Student: The target is a dynein light chain from Emiliania huxleyi, with this sequence: MDDDEGVAFEGETIKPLVERIVQKEIAPDYLWNAKSSDLQSVVIENILKELAAENENAAREGKRPFKFVVLCELQQNVGAGLANACTCHWDSSTDGHCVFKYETEHVQALVTVYGVQN

The binder is a nanobody, numbered sequentially along its chain, and starts as: QVQLQESGGGLVQAGGSLRLSCAASEHSLSLGTLGWFRQAPGKEREFVAAIVWITGNTYYADSVKGRFTISRDNAKRTQYLQMSSLKPEDTAVYYCAAQEEIRYVGREEDYDYWGQGTQVTVSS

In silico complex, binder last:
């Protein structure tokens, strides 16, 4: 019988990683500007770097890796409304996501990490 | 700043069990990997076990697989190494270690924070 050592992707366990990176990269006094897309890219890349490293650990031990999607939405905090929704058709026993909202006086960041196992 | 404190070491007879604990300071919530290394006299420090926070995956050196179990208590910010079926060859100083960012779990150079170590002695 195969040793299935895959672990379910759980949003609460991912949240501290996302929070650490977002808080490191988006200072409380950061102002939205024409180069805010560069900041989004840095946040996404740093999250993916660590997720890829864990996939490499898993691969060395024959564990099933995850495929990841990371979204970063950055909005000026000016009182405009935003409605965002997502639903997934997937395997709820292994797949999952994390949504982390970071808000300062100046910006709102919504970072979502999806993990799916194939 | 993260500080790691081991406890639970001591003298035990072969075949016995021992549980090591490692407590981390107030910043441990953001640590990506928690691990244990050990160093026997005259030998290089070697990887024992690790747990990666985001996946819960556990990793073990071949020499301890099936005998040692790493776990964590999220509420207390504490990790544990349960050692069973101990052998004299397990005698070493055991070090708790942590990676702030997740990297390869088996390479000691990739760990950012280290405890002072706790002695485990297994008598025959």
């Amino acid at each position: 019988m195969d040793d299935d050592e895959g672990v379910a992707f759980e949003g609460e366990t991912i949240k501290p990683l996302v929070e650490r990176i977002v808080q490191k990269e988006i200072a409380p006094d950061y102002l939205w500007n024409a180069k805010s897309s560069d900041l989004q890219s840095v946040v996404i890349e740093n999250i993916l770097k660590e997720l890829a490293a864990e996939n490499e650990n898993a691969a060395r031990e024959g564990k099933r890796p995850f495929k990841f999607v990371v979204l970063c939405e950055l909005q000026q905090n000016v009182g405009a409304g935003l409605a965002n929704a997502c639903t997934c058709h997937w395997d709820s026993s292994t797949d999952g996501h994390c949504v982390f909202k970071y808000e300062t006086e100046h910006v709102q960041a919504l970072v979502t990490v999806y993990g799916v196992q194939n | 700043q993260v500080q790691l404190q081991e406890s639970g070491g001591g003298l035990v007879q072969a075949g016995g069990s021992l549980r090591l604990s490692c407590a981390a300071s107030e910043h441990s919530l953001s640590l990506g990997t928690l691990g244990w290394f050990r160093q026997a006299p005259g030998k290089e420090r070697e990887f024992v076990a690790a747990i990666v926070w985001i996946t819960g995956n556990t990793y073990y050196a071949d020499s301890v697989k099936g005998r040692f179990t790493i776990s964590r208590d999220n509420a207390k910010r504490t990790q544990y190494l349960q050692m069973s079926s101990l052998k004299p060859e397990d005698t070493a100083v055991y070090y708790c270690a942590a990676q702030e960012e997740i990297r390869y779990v088996g390479r000691e150079e990739d760990y950012d924070y280290w405890g002072q170590g706790t002695q485990v002695t297994v008598s025959s």

Where does it sit?

Tutor: On a largely helical surface, where the target's hydrophobic Ile14 and Leu17 lie among charged residues such as Arg20, Glu50, Glu54 and Arg60. Every structure and binding effect here is computed rather than measured.

Student: The first variant changes binder Thr55 to Tyr and Tyr59 to Ile, in CDR2. Both originals hydrogen-bond to target Glu54, and Tyr59 also lies against target Asn57, Ala58, Glu61 and Lys63. How should its predicted binding rank against the start?

Tutor: Far below, with no reliable pose. Isoleucine lacks a hydroxyl and tyrosine is much larger than threonine, so both hydrogen bonds may be lost. The start remains the running best.

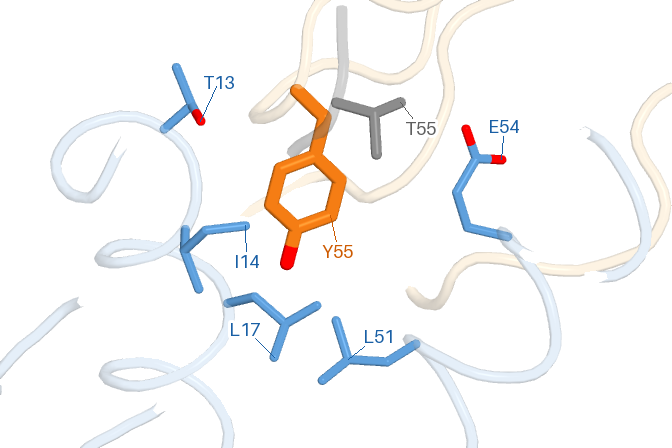
Thr55 to Tyr overlaid on the earlier pose, with the old side chain gray, the new orange, and target residues, including Ile14, Leu17 and Glu54, blue. Only one of the repeated predictions is pictured each time, with dashes for its possible hydrogen bonds; the description keeps to bonds found in a majority of the models.

Student: Binder Val52 touches target Glu54, while Ile54 touches target Ile14 and Leu17 and bonds through its backbone to Thr13. True or false: Val52 to His with Ile54 to Ser weakens predicted binding.

Tutor: True, greatly, and no convincing complex emerges. Polar side chains may suit these packing positions poorly.

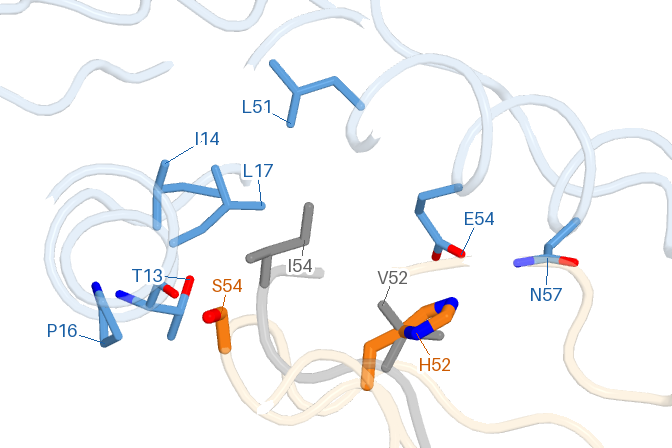
Val52 to His and Ile54 to Ser near target Ile14, Leu17 and Glu54.

Student: Next, the binder gets Ile54 to Phe, Asn57 to Arg and Tyr104 to Lys. Ile54 meets that hydrophobic pair, Asn57 bonds to target Glu54 and touches Lys63, and Tyr104 rests on target Arg60. Is an affinity gain predicted?

Tutor: No, a large loss, with the placement uncertain. Phenylalanine could crowd its neighbours, and the new positive charges could repel target Lys63 and Arg60.

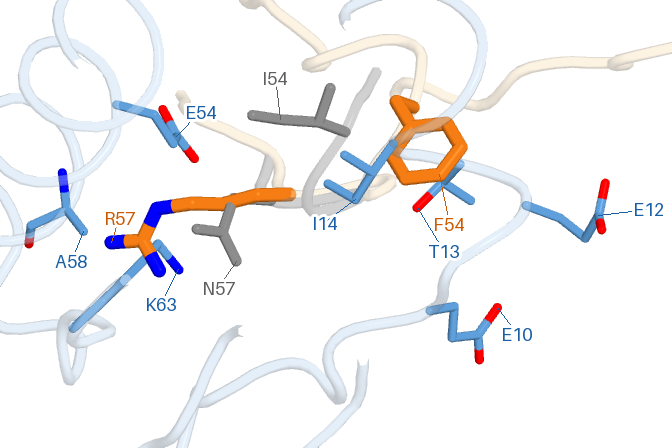
Ile54 to Phe and Asn57 to Arg near target Ile14, Glu54 and Lys63.

Student: Binder Trp53 touches target Thr13 and bonds to its backbone; Glu101, in CDR3, pairs with target Lys49 but sits against like-charged Glu50. Where does Trp53 to Val with Glu101 to Arg rank?

Tutor: Below the running best in modelled binding. Val53 has no stable contact, and Arg101 pairs with target Glu25 beside positive Lys24. Backbone bonds from binder Ile54 and Glu100 disappear too, suggesting a less favorable seating.

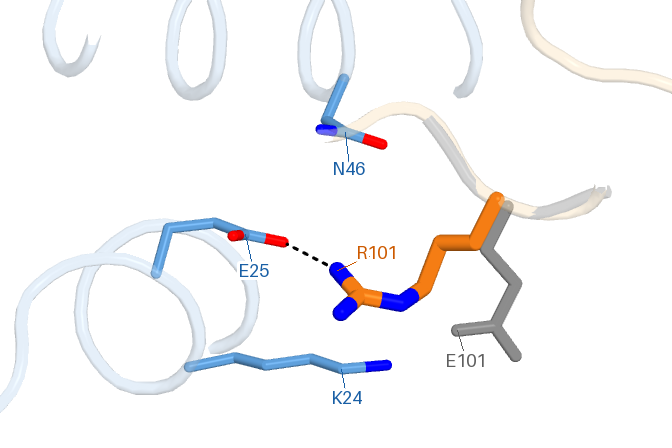
Glu101 to Arg near target Lys24, Glu25 and Asn46.

Student: Consider Ser30 to Ile, Thr55 to Asn and Ile102 to Asp. Binder Ser30 has a backbone bond to target Arg20, Thr55 bonds to target Glu54, and Ile102 lies across target Glu50 and Glu54. True or false: predicted binding weakens.

Tutor: True, sharply, leaving no dependable pose. Aspartate between two glutamates is a plausible cause, though it isn't isolated.

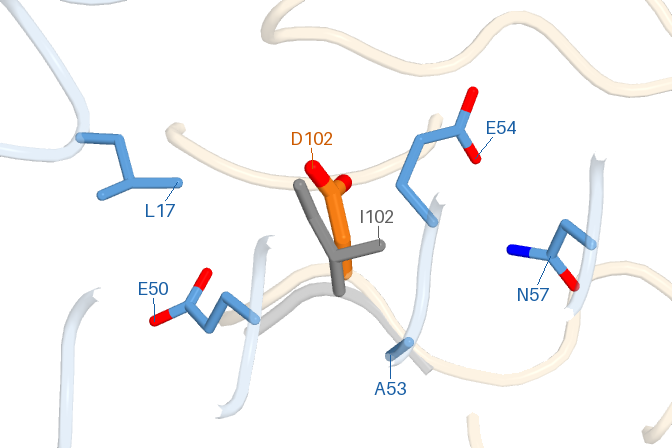
Ile102 to Asp near target Glu50, Ala53 and Glu54.

Student: Do Tyr59 to Asp, Ile102 to Phe and Arg103 to Trp raise predicted affinity? The first two originals touch target Glu54, and Arg103's backbone bonds to target Asn57.

Tutor: No, it falls steeply, and the contacts are unresolved. Aspartate probably meets repulsion on this acidic helix, and the aromatic rings may not fit.

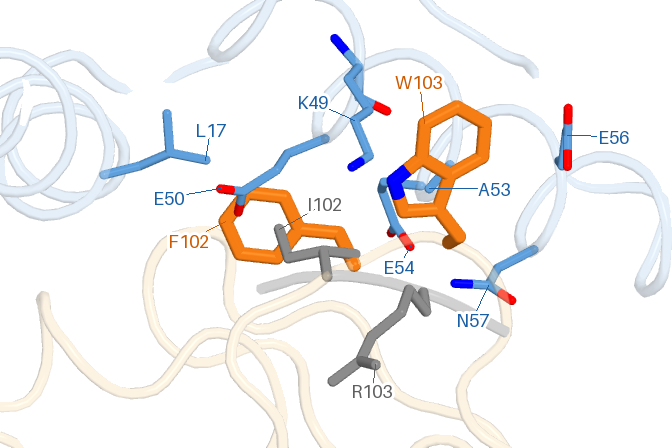
Ile102 to Phe and Arg103 to Trp near target Glu50, Glu54 and Asn57.

Student: How does Ile54 to Val with Tyr59 to Glu rank? Binder Ile54 covers target Ile14 and Leu17, and Tyr59 spans target Glu54 and Glu61.

Tutor: Far below the running best in predicted binding, without a settled pose. Valine only removes a carbon, so I suspect the glutamate, which puts negative charge between acids.

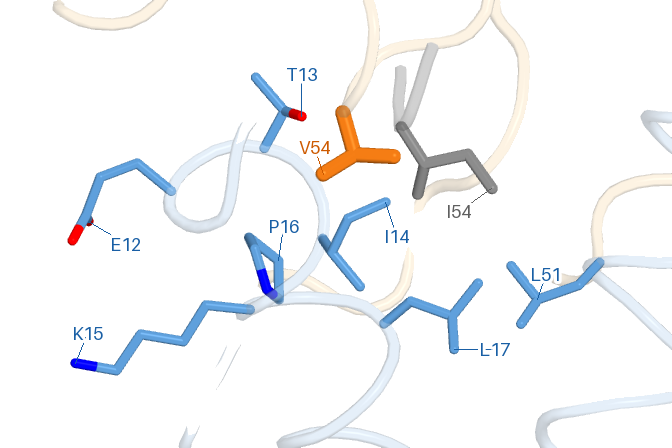
Ile54 to Val near target Thr13, Ile14 and Leu17.

Student: Binder Thr55 and Asn57 both bond to target Glu54, and Tyr104 leans on target Arg60. True or false: Thr55 to Asp, Asn57 to Gln and Tyr104 to Asn weaken computed binding.

Tutor: True, by a wide margin, with no trustworthy arrangement. A likely problem is aspartate facing target Glu54 in place of a hydrogen-bond donor.

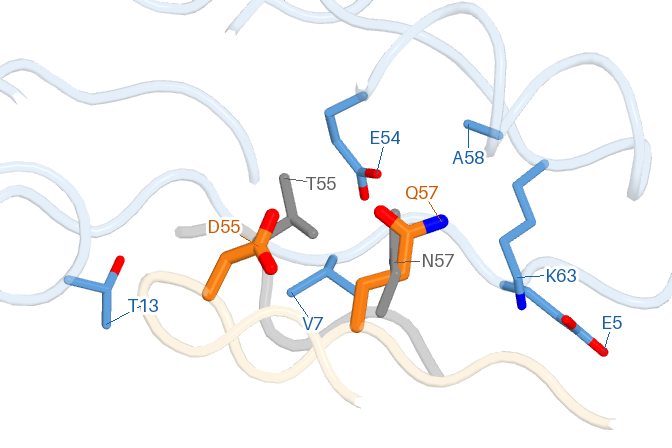
Thr55 to Asp and Asn57 to Gln near target Glu54 and Lys63.

Student: Now Ile54 to Val, Gly56 to Ser and Tyr104 to Asp. Binder Ile54 meets target Thr13, Ile14 and Leu17, Gly56 has no regular partner, and Tyr104 touches target Arg60. Is this a predicted gain?

Tutor: Yes, modelled affinity improves, and all three enter the running best. Val54 keeps isoleucine's contacts, Ser56 adds none, and Asp104 forms a salt bridge with target Arg60, the likeliest benefit. Valine's presence here also points to Tyr59 to Glu as the earlier pair's problem.

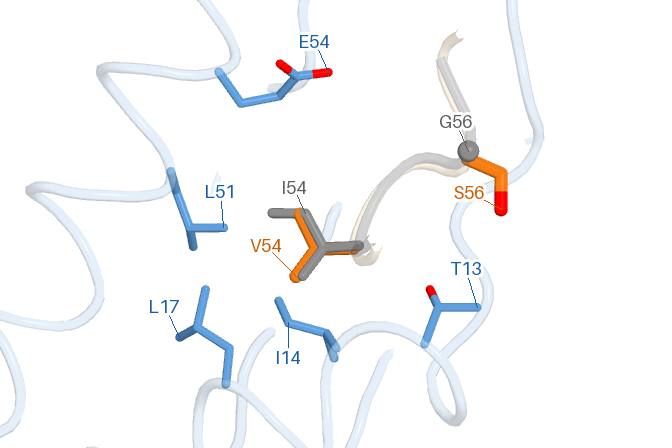
Ile54 to Val and Gly56 to Ser near target Ile14, Leu17 and Glu54.

Student: From there, how do Val54 to Thr, Thr55 to Val and Tyr59 to Ile rank? Binder Val54 touches target Ile14 and Leu17; the other two bond to target Glu54.

Tutor: Far below the running best in expected binding, with no clear docking position. Valine and threonine have similar shapes, so polarity may matter: a hydroxyl arrives at the hydrophobic patch while those serving target Glu54 leave.

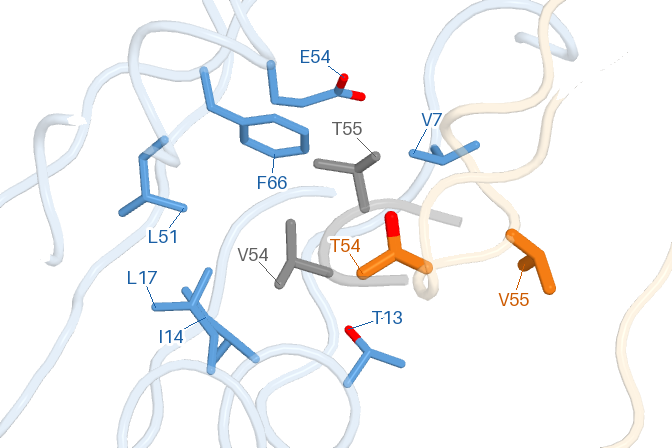
Val54 to Thr and Thr55 to Val near target Ile14, Leu17 and Glu54.

Student: Binder Thr55 and Ile102 contact target Glu54, and Asp104 pairs with target Arg60. True or false: Thr55 to Ile, Ile102 to Tyr and Asp104 to Glu weaken predicted binding.

Tutor: True, severely, and the pose is undetermined. Glu104 keeps its charge, so the missing hydroxyl at 55 or the bulk at 102 seems more suspect.

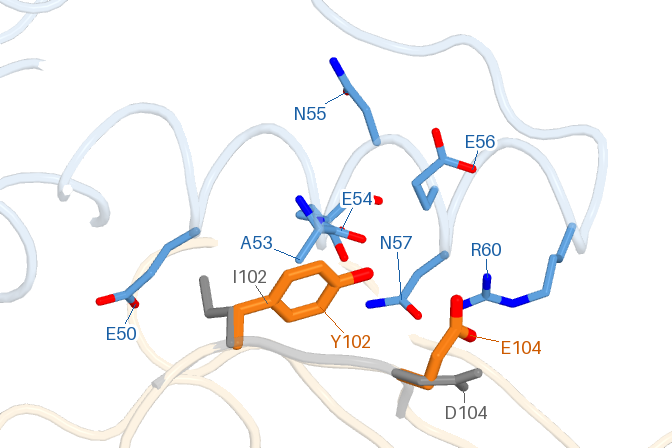
Ile102 to Tyr and Asp104 to Glu near target Glu50, Glu54 and Arg60.

Student: Is Thr55 to Ser with Ile102 to Leu a predicted gain? Both originals touch target Glu54, and Ile102's backbone bonds to target Glu50.

Tutor: No, computed affinity drops. Both keep their contacts, and Leu102 also rests against target Glu50, so the contacts don't explain the loss.

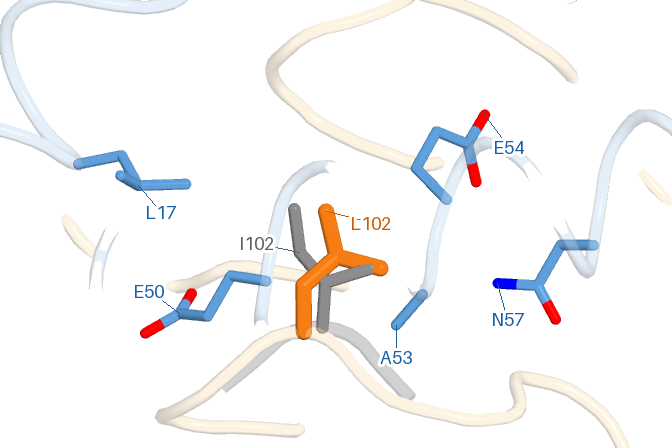
Ile102 to Leu near target Leu17, Glu50 and Glu54.

Student: Where do Leu29 to Phe, Thr55 to Ser and Arg103 to Gly rank? Binder Leu29 has no lasting contact, Thr55 bonds to target Glu54, and Arg103's backbone bonds to target Asn57.

Tutor: About level in predicted binding, so the running best stays. Phe29 finds no partner, both bonds persist, and binder Ile102 picks up target Ala53. Position 103 seems to work through its backbone. Serine looks tolerable at 55, which tentatively implicates leucine in the previous variant.

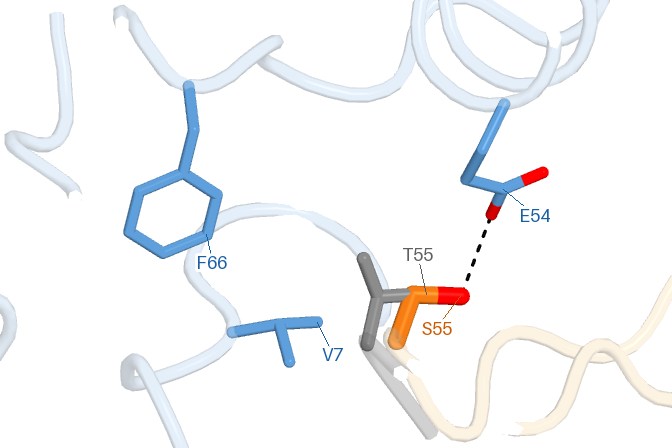
Thr55 to Ser near target Val7, Glu54 and Phe66.

Student: Binder Gly32, in CDR1, lacks a stable contact; Trp53 bonds to target Thr13's backbone and now touches Pro16. True or false: Gly32 to Gln with Trp53 to Lys weakens predicted binding.

Tutor: False, it is predicted to strengthen, and both are carried forward. Gln32 takes over that bond and touches target Leu17, while Lys53 rests on target Thr13. Binder Val54 trades target Leu17 for Phe9, and Val54 and Thr55 pair backbone to backbone with target Glu10 and Ala8, respectively. Engaging that loop may explain the gain.

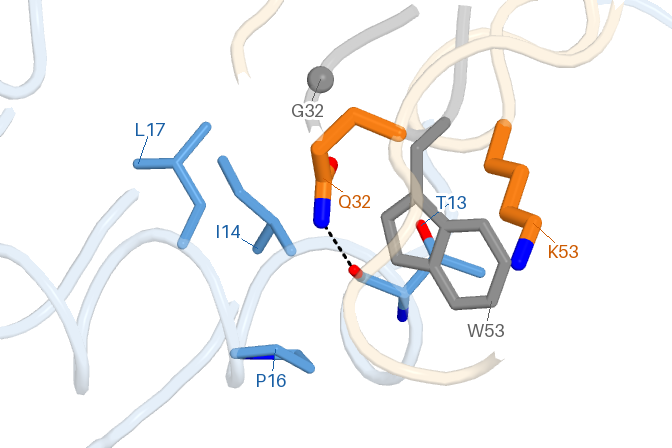
Gly32 to Gln and Trp53 to Lys near target Thr13, Pro16 and Leu17.

Student: Do Ser30 to Ile, Gln99 to Asp and Asp110 to Asn raise affinity? Binder Ser30 now only grazes target Pro16, and the two CDR3 residues have no consistent target contact.

Tutor: Yes, predicted affinity improves, and all three join the running best. Their own contacts are unchanged and don't explain why. Elsewhere, the binder's framework Arg72 gains a salt bridge with target Glu10, while Thr55 loses its bond to target Ala8, so the effect may be indirect.

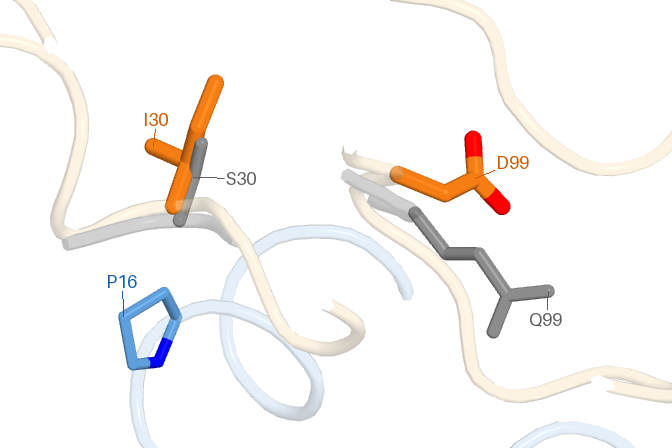
Ser30 to Ile and Gln99 to Asp, shown with target Pro16.

Student: How do Thr55 to Ser, Tyr59 to Ile and Ile102 to Ala rank? All three originals contact target Glu54; Thr55 also reaches target Phe66, Tyr59 lies along the helix, and Ile102 touches target Leu17 and Glu50.

Tutor: Far below the running best in modelled binding, with no credible pose. Serine was tolerated earlier, so losing the tyrosine or the packing at 102 probably matters more.

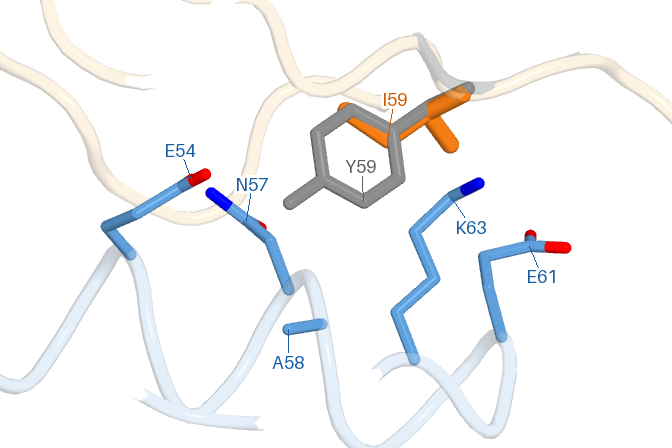
Tyr59 to Ile near target Glu54, Ala58 and Glu61.

Student: Take Gln32 to Leu, Tyr59 to Asn and Glu101 to Trp. Binder Gln32 bonds to target Thr13, Tyr59 bonds to target Glu54 and Ala58, and Glu101 abuts target Glu50. True or false: predicted binding weakens.

Tutor: True, it is computed to be weaker. Leu32 touches only target Leu17, and Asn59 only target Asn57 and Glu61. Trp101 spreads over target Leu17, Arg20, Ile21 and Glu50, but apparently cannot offset the lost hydrogen bonds and packing.

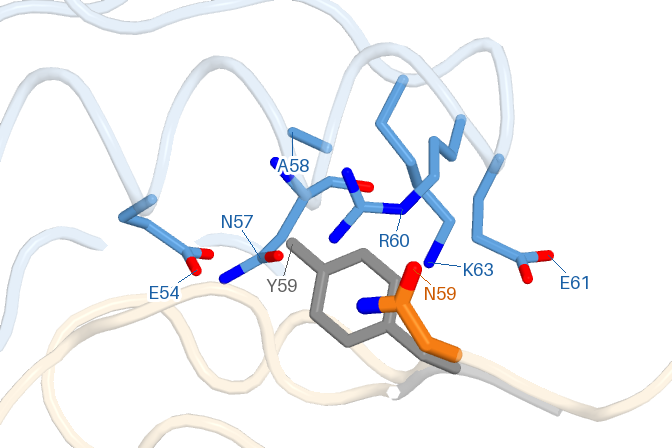
Tyr59 to Asn near target Glu54, Asn57 and Glu61.

Student: Which design is best overall?

Tutor: The one carrying Ser30 to Ile, Gly32 to Gln, Trp53 to Lys, Ile54 to Val, Gly56 to Ser, Gln99 to Asp, Tyr104 to Asp and Asp110 to Asn. It is predicted to bind far better than the start, with a confidently modelled interface. Its sequence is: QVQLQESGGGLVQAGGSLRLSCAASEHSLILQTLGWFRQAPGKEREFVAAIVKVTSNTYYADSVKGRFTISRDNAKRTQYLQMSSLKPEDTAVYYCAADEEIRDVGREENYDYWGQGTQVTVSS

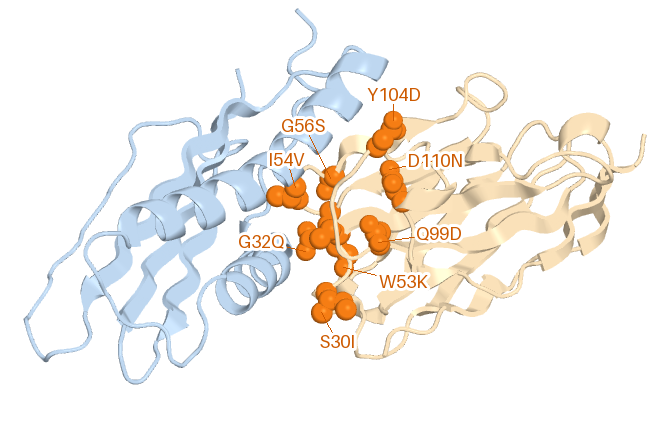
The final complex, with the target pale blue, the binder pale orange, and side chains differing from the start as orange spheres.

Student: What does this target want from a binder?

Tutor: The predictions favor neutral hydrogen-bond donors around target Glu54: a small hydroxyl side chain at binder position 55, asparagine at 57, and tyrosine at 59, whose ring also covers the helix. They favor branched hydrophobic residues nearby, with binder Val54 against target Phe9 and Ile14, and Ile102 against target Leu17, Glu50 and Glu54.

Around that core, the favored design has Gln32 bonding to target Thr13's backbone, Asp104 pairing with target Arg60, and framework Lys65 and Arg72 pairing with target Glu61 and Glu10. Its CDR3 backbone holds target Arg20, Glu50 and Asn57.

The predictions disfavor replacing binder Tyr59, dropping the hydroxyl at 55, making 54 polar or aromatic, reshaping Ile102, and putting acids at 55, 59 or 102. Because the replacements came in groups, each of these preferences is an inference.